# Editing a minibinder against a STAS/SEC14 domain

A phenylalanine sits on a strand of the target, between two glutamates, offering a partner both an aromatic ring to lean on and a backbone to pair with. It belongs to a STAS/SEC14 domain-containing protein from Pseudoalteromonas xiamenensis, and the partner here is a 64-residue minibinder. Every structure and effect described comes from computational prediction, with nothing measured in the laboratory.

Target sequence: MPHRERPFFYTTEFEKESLLLRAKATGHGKAEEVKQMFDVLTLIAKENNLTKLLINVEELTLDYSSEKMIDILYHIEQQHLDISIARIINQNEFKNDLIELFAEKHNLKIKNFTCEAPAIEWLNSQ

Starting binder: SIRFRLSIATDEDGSQHVRAELEDTTGSAPLRAVVEYDLPAASPSLLRLVRRLEELFERFARRA

Folding the sequences together gives this model.
Amino acid sequence: MPHRERPFFYTTEFEKESLLLRAKATGHGKAEEVKQMFDVLTLIAKENNLTKLLINVEELTLDYSSEKMIDILYHIEQQHLDISIARIINQNEFKNDLIELFAEKHNLKIKNFTCEAPAIEWLNSQ
Amino acid sequence: SIRFRLSIATDEDGSQHVRAELEDTTGSAPLRAVVEYDLPAASPSLLRLVRRLEELFERFARRA
Repeated sequence: MPHRERPFFYTTEFEKESLLLRAKATGHGKAEEVKQMFDVLTLIAKENNLTKLLINVEELTLDYSSEKMIDILYHIEQQHLDISIARIINQNEFKNDLIELFAEKHNLKIKNFTCEAPAIEWLNSQ
Repeated sequence: SIRFRLSIATDEDGSQHVRAELEDTTGSAPLRAVVEYDLPAASPSLLRLVRRLEELFERFARRA
């Protein structure tokens, strides 16, 4: 039997009159799929006046090079988003450090957490 | 409360299954609308579909 990678899957939801968009992504994400996911999430946030994104990526594998990760991060920066992004991560995912370093250097409101409660506290302080 | 939910599943060939839900629990009985679409691999239309689904759901909520 051939071994099959988990397919890329994500969900997102919000309640009307909330400021918070919740999302979860799982499986093996190719660069263009992850880029498209962020375009979808930011479109929803803009059209519904949501200022906070909480995304769980604990079960997401970023199936692309660090160079492509940086290309995606520049894409996000160029959108000039007015949202804060909290990512719930698995500590073993190496690209998570790259994302945090880029966000710090470029003044992006993107931060990694291992638990939901401090992530929500950070989102609410922004 | 009115809740919007969207799910995107990507198949091995890159095609996408999109499911959108609107749930309105402000009345005595919950109301749900569900719409599903399939898009071919590498479709540039996903963002347009999402925008149209949001427009459709706004109209649905107003009819109540």

That phenylalanine is the target's F14. The binder's first strand runs antiparallel to the target's, with I2, F4, L6, I8 and T10 making backbone hydrogen bonds to target K16, F14, T12, Y10 and F8, respectively. The binder's helix lays L46, L47 and V50 against a target helix bearing V40, L43 and I44. All edits are to the binder, and each is made on the best version so far, called the working design.

## 1. L6->R + A9->L

With L6->R + A9->L, the modelled interaction gets much weaker, and both edits are dropped. Binder L6 originally rests on target T12, and A9 on target F9, but the edited binder cannot be placed reliably. A charge near hydrophobic surface or crowding at position 9 could be responsible; this design cannot separate them.

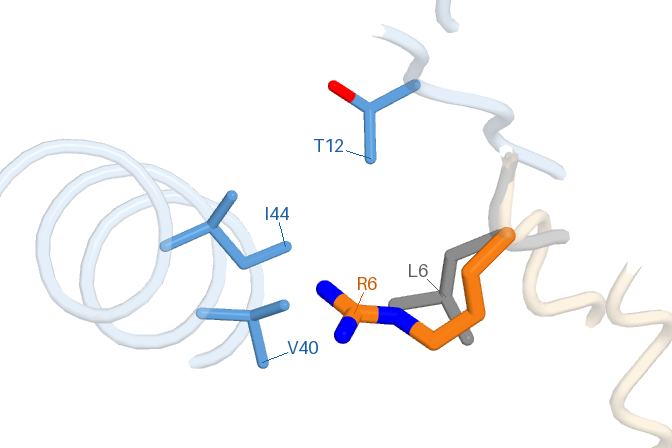
L6->R overlaid on the earlier pose, with the old side chain gray, the new one orange, and target T12, V40 and I44 blue. The close-ups each come from a single predicted structure, whose polar contacts are dashed; the discussion ignores those that don't recur across predictions.

## 2. I8->V

I8->V makes the modelled interaction stronger and enters the working design. Valine keeps the backbone hydrogen bond and packing with target Y10, while binder S7 gains contact with target T11. Trimming a carbon while keeping a strand-friendly, beta-branched shape may let the strands settle together.

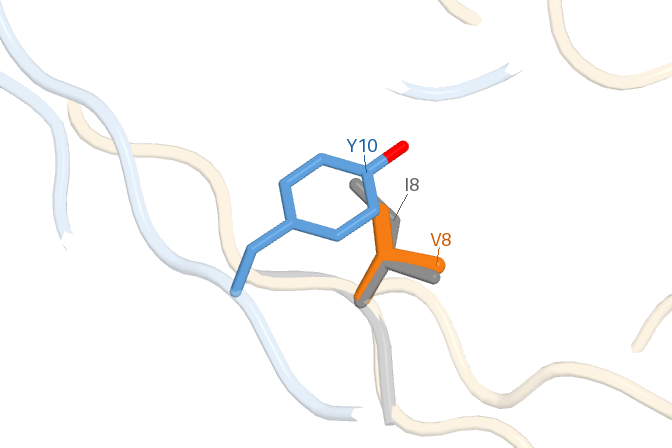
I8->V beside target Y10.

## 3. E12->L

The modelled interaction weakens with E12->L, so glutamate stays. Binder E12 forms a salt bridge with target R4 in the starting design but has no persistent partner in the working design, and leucine only grazes R4. Losing a longer-range attraction to that arginine is one possible cost.

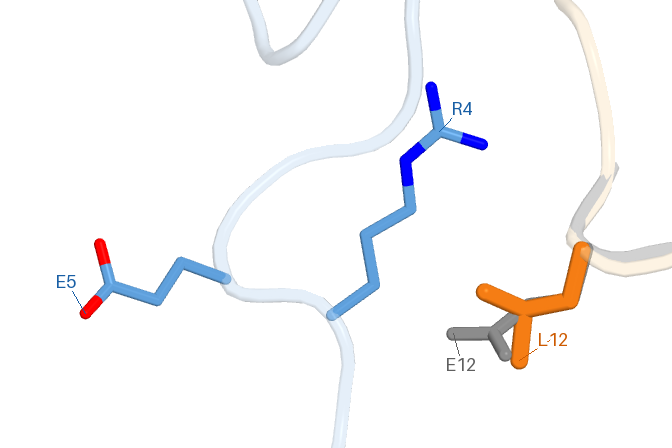
E12->L with target R4 and E5.

## 4. L47->K

L47->K gives a weaker modelled interaction and is set aside. Leucine lies against target D39, V40 and L43. Lysine keeps D39 and L43 but loses V40, and the hydrogen bond from binder S43's backbone to target Q36 disappears. The new positive charge forms no salt bridge with D39 that might repay those losses.

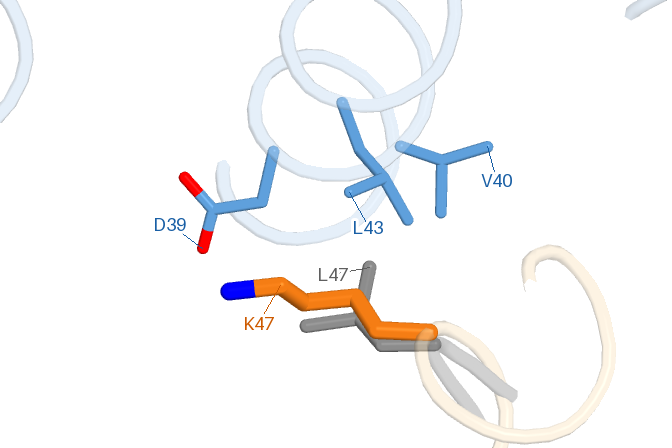
L47->K with target D39, V40 and L43.

## 5. V8->L

After V8->L, the modelled interaction is weaker, and valine remains. Both residues pair with and rest against target Y10, and binder T10 even adds a hydrogen bond to the backbone of target F8. The contacts do not explain the decline, though leucine's lower preference for strands may contribute.

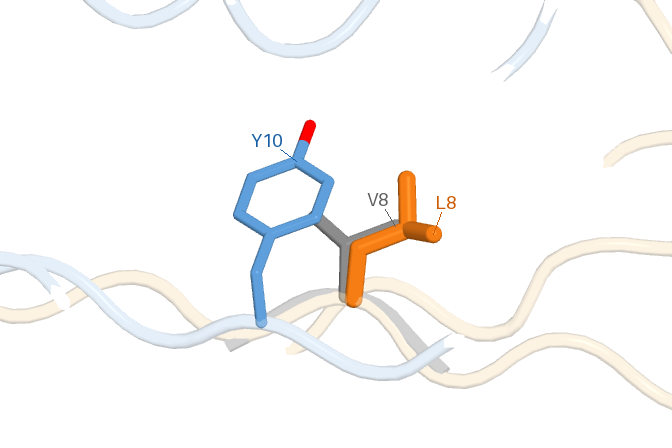
V8->L next to target Y10.

## 6. I2->W + L46->Q

I2->W + L46->Q weakens the modelled interaction sharply, and neither edit is kept. Tryptophan preserves the contacts with target K16 and also reaches F14, but glutamine gives up leucine's hold on target Q36 and V40. Binder S7, S43 and L47 lose contacts too. A polar residue loosening the helix interface is a plausible cause, although the bulky tryptophan may share the blame.

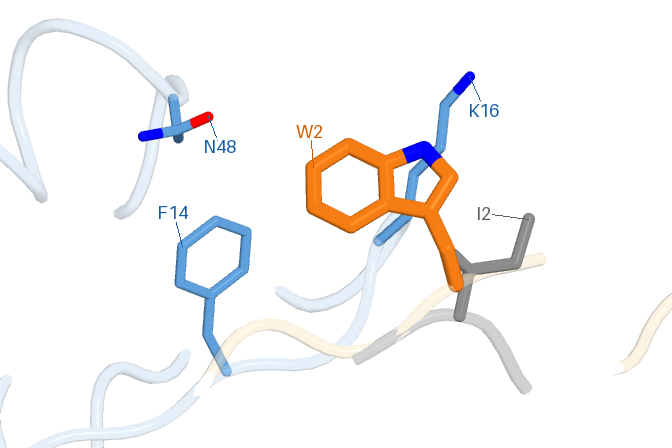
I2->W with target F14, K16 and N48.

## 7. L47->A

L47->A leaves the modelled interaction weaker, so leucine is retained. Where leucine spans target D39, V40 and L43, alanine merely brushes L43. A methyl group is probably too short to cover this stretch of helix.

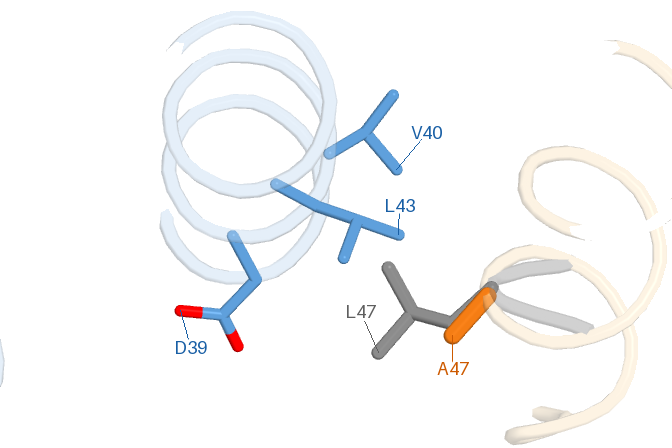
L47->A facing target D39, V40 and L43.

## 8. D11->Y + E54->L

The modelled interaction gets stronger with D11->Y + E54->L, and both edits join the working design. Binder D11 has no lasting contact, whereas tyrosine lies against target R4. Binder E54 sits near the like charge of target E47, whereas leucine packs against target F14, I44 and E47. Elsewhere, binder T10 gains target E33, and binder S43 loses its bond to target Q36.

Exchanging charge repulsion for hydrophobic packing is an appealing explanation, but this design alone cannot divide the credit between the edits.

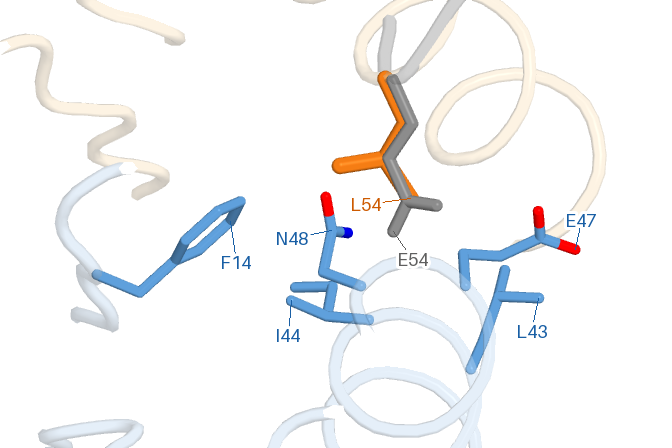
E54->L among target F14, L43, I44, E47 and N48.

## 9. Q16->K + L47->K

Q16->K + L47->K leaves the modelled interaction about the same and is not adopted. The binder's new K16 keeps glutamine's hydrogen bond to target Q36 and adds a salt bridge to E33. Binder K47 trades leucine's packing on target D39 and V40 for glancing contact with D39 and L43. The salt bridge may offset a loss, or position 47 may matter less in this working design.

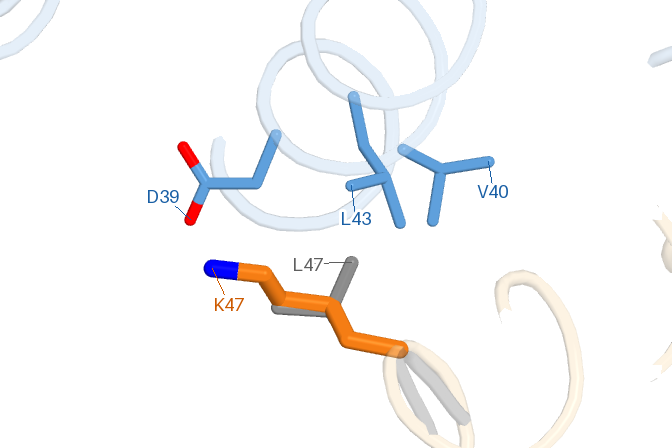
L47->K near target D39, V40 and L43.

## 10. T10->I + E58->R

The modelled interaction holds steady under T10->I + E58->R, so the working design stands. Isoleucine reproduces threonine's contacts with target F8 and E33. Reversing the charge at binder position 58 moves its salt bridge from target K16 to target E47, while binder Q16 loses its bond to target Q36. With both charges within reach, position 58 seems able to find a partner either way.

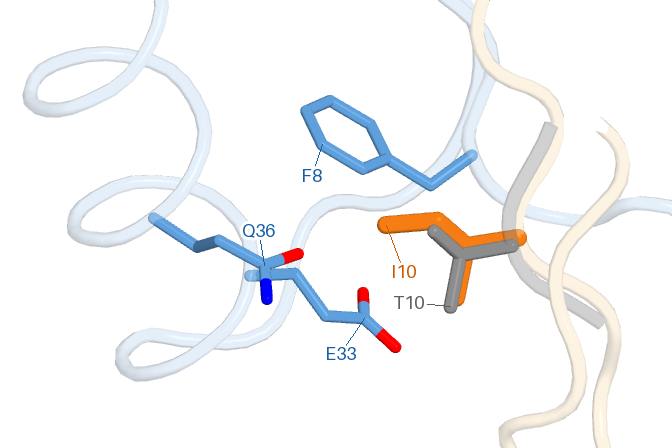
T10->I with target F8, E33 and Q36.

## 11. L6->M + V8->I

L6->M + V8->I makes little difference to the modelled interaction and is left behind. Both positions keep their pairing and packing with target T12 and Y10, and binder R51 gains a salt bridge to target E47. Valine's earlier advantage over isoleucine is not apparent here, perhaps because methionine or the intervening edits mask it.

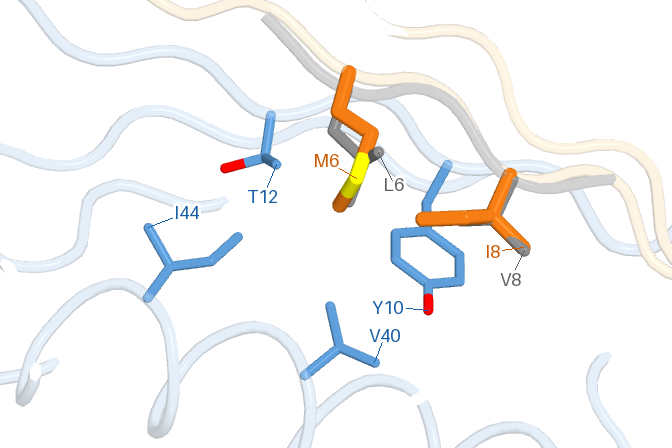
L6->M + V8->I with target Y10, T12, V40 and I44.

## 12. R3->E + R51->M

With R3->E + R51->M, the modelled interaction is essentially unchanged, and both arginines stay. Binder position 3 loses its salt bridge to target E15 and puts a negative charge near target E13. Methionine keeps R51's contact with target L43 and adds packing on E47. These effects may cancel, or both may be small.

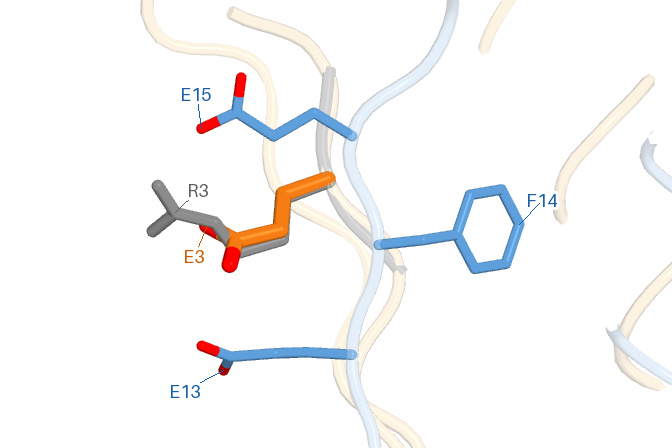
R3->E alongside target E13, F14 and E15.

## 13. Y11->F + E58->D

Y11->F + E58->D yields a similar modelled interaction and is not carried forward. Phenylalanine extends tyrosine's contact with target R4 to E5 and R6, and aspartate preserves the salt bridge to target K16. Touching more of the target's loop brings no evident benefit in this pairing.

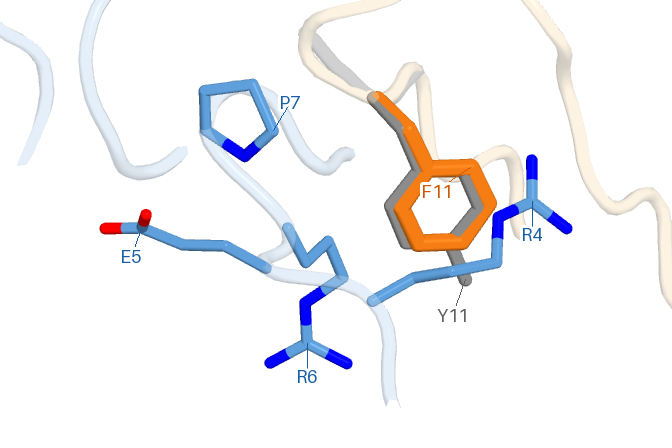
Y11->F by target R4, E5, R6 and P7.

## 14. L6->A

The modelled interaction hardly shifts with L6->A, and leucine stays. Alanine loses the packing on target T12 but keeps the backbone hydrogen bond, while binder R3 gains packing on target E15. Backbone pairing appears to matter more here than side-chain bulk.

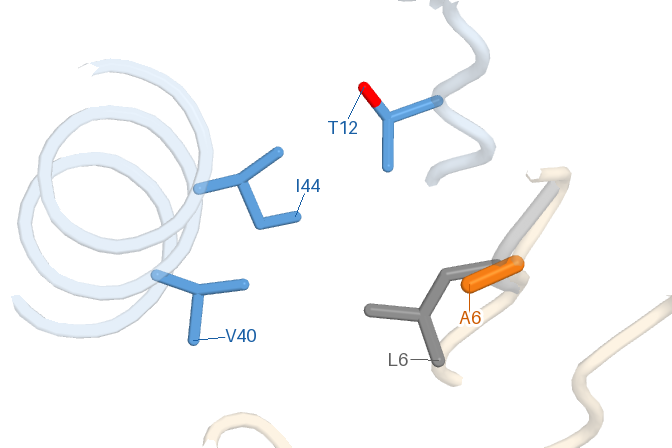
L6->A with target T12, V40 and I44.

## 15. R5->T + Y11->F

R5->T + Y11->F keeps the modelled interaction level, and neither edit is taken up. Threonine still touches target E13 but lacks arginine's salt bridge, and the ring at binder position 11 moves from target R4 to P7. New hydrogen bonds from binder L6 and S7 to target T11 replace S7's packing there and may compensate.

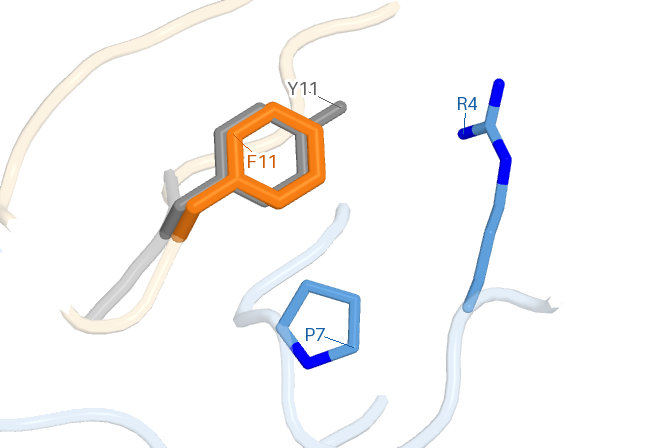
Y11->F with target R4 and P7.

## 16. L47->V

L47->V has no clear effect on the modelled interaction, so the working design keeps leucine. Packing on target D39 and V40 gives way to light contact with D39, V40 and L43. One reading is that the binder's helix, now carrying L54, depends less on position 47.

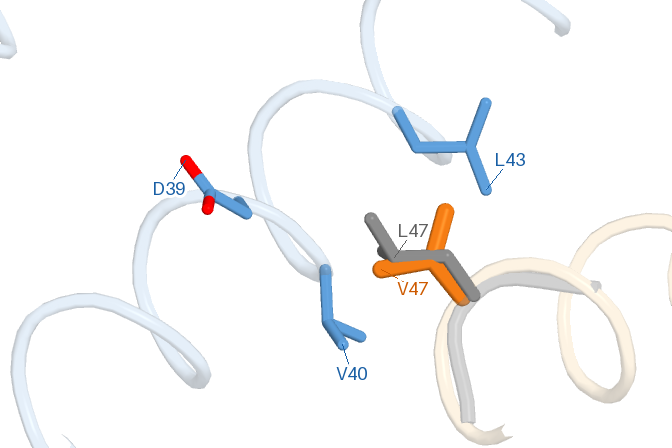
L47->V opposite target D39, V40 and L43.

## 17. T10->L + F57->V

T10->L + F57->V produces a weaker modelled interaction and is discarded. Leucine keeps threonine's contacts and adds target Y10. Binder F57 rests on target F14 and K16, whereas valine scarcely reaches K16. Binder S7 and Q16 also lose contacts, while R3 and R51 gain some. Uncovering target F14 is a likely cost, but losing beta-branching at position 10 could matter too.

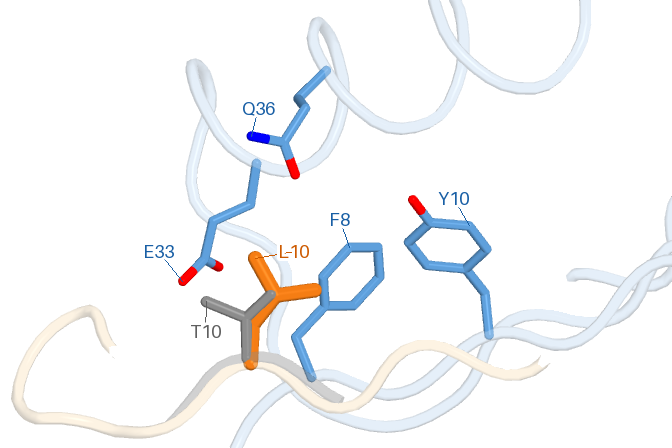
T10->L amid target F8, Y10, E33 and Q36.

## 18. L47->H

After L47->H, the modelled interaction is much as before, and the edit is not kept. Histidine leans on target L43 in place of D39 and V40, and binder S7 loses contact with target T11. This again suggests that position 47 has become fairly tolerant.

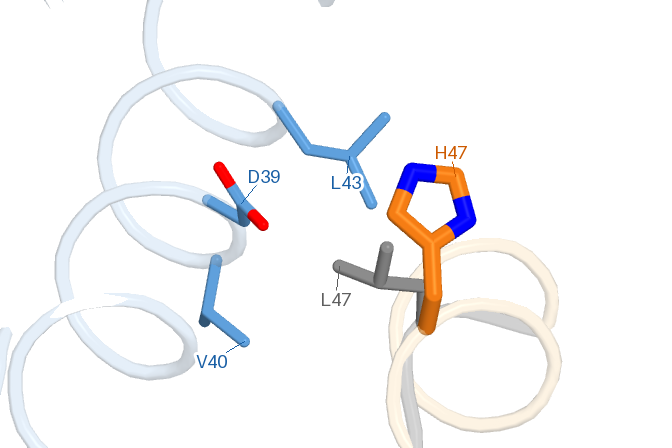
L47->H with target D39, V40 and L43.

## 19. Y11->E

Y11->E leaves the modelled interaction roughly where it is, and tyrosine stays. Glutamate loses the packing on target R4 without finding a stable partner, and binder T10 loses target E33. Since the ring appears dispensable, E54->L is the likelier source of the gain in design 8, though it is never tested alone.

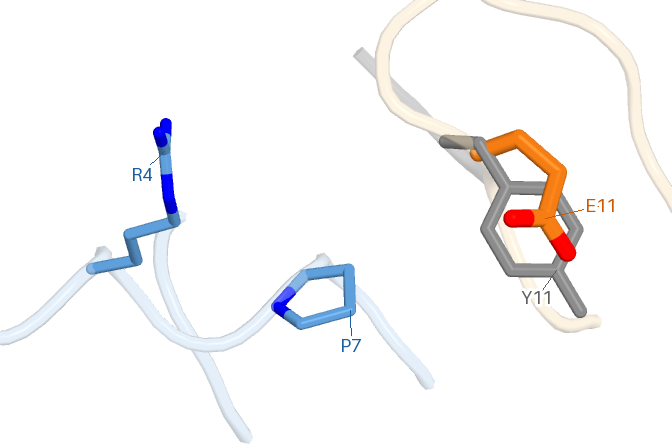
Y11->E near target R4 and P7.

## The final design and what the target wants

The best design overall is design 8, which carries I8->V + D11->Y + E54->L. Its modelled interaction is much stronger than the starting binder's, and its interface is predicted with confidence.

Final binder: SIRFRLSVATYEDGSQHVRAELEDTTGSAPLRAVVEYDLPAASPSLLRLVRRLLELFERFARRA

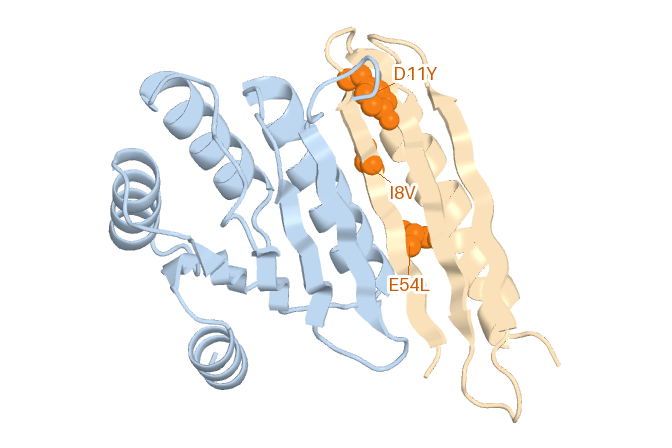
The whole final complex, with the target pale blue, the binder pale orange, and side chains that differ from the start as orange spheres.

The predictions favor a binder that pairs positions 2, 4, 6, 8 and 10 with the target's backbone from K16 to F8. Compact, beta-branched valine suits binder position 8, against target Y10, while position 6 accepts a side chain as small as alanine.

They also favor a hydrophobic helix face: binder L46 and V50 over target V40, L54 against target F14 and I44, and aromatic F57 over target F14 and K16. Leucine is a dependable choice at position 47, although valine and histidine do as well once Y11 and L54 are present. Binder position 11 is permissive, and designs that rearrange the salt bridges at 3, 5 and 58 show little net change.

The predictions argue against leucine at binder positions 8 and 12 and, at least before Y11 and L54 arrive, against alanine or lysine at 47. Paired edits add less certain warnings about arginine at 6, extra bulk at 2 or 9, leucine at 10, a polar residue at 46, a small one at 57, and a negative charge at 54 beside the target's E47.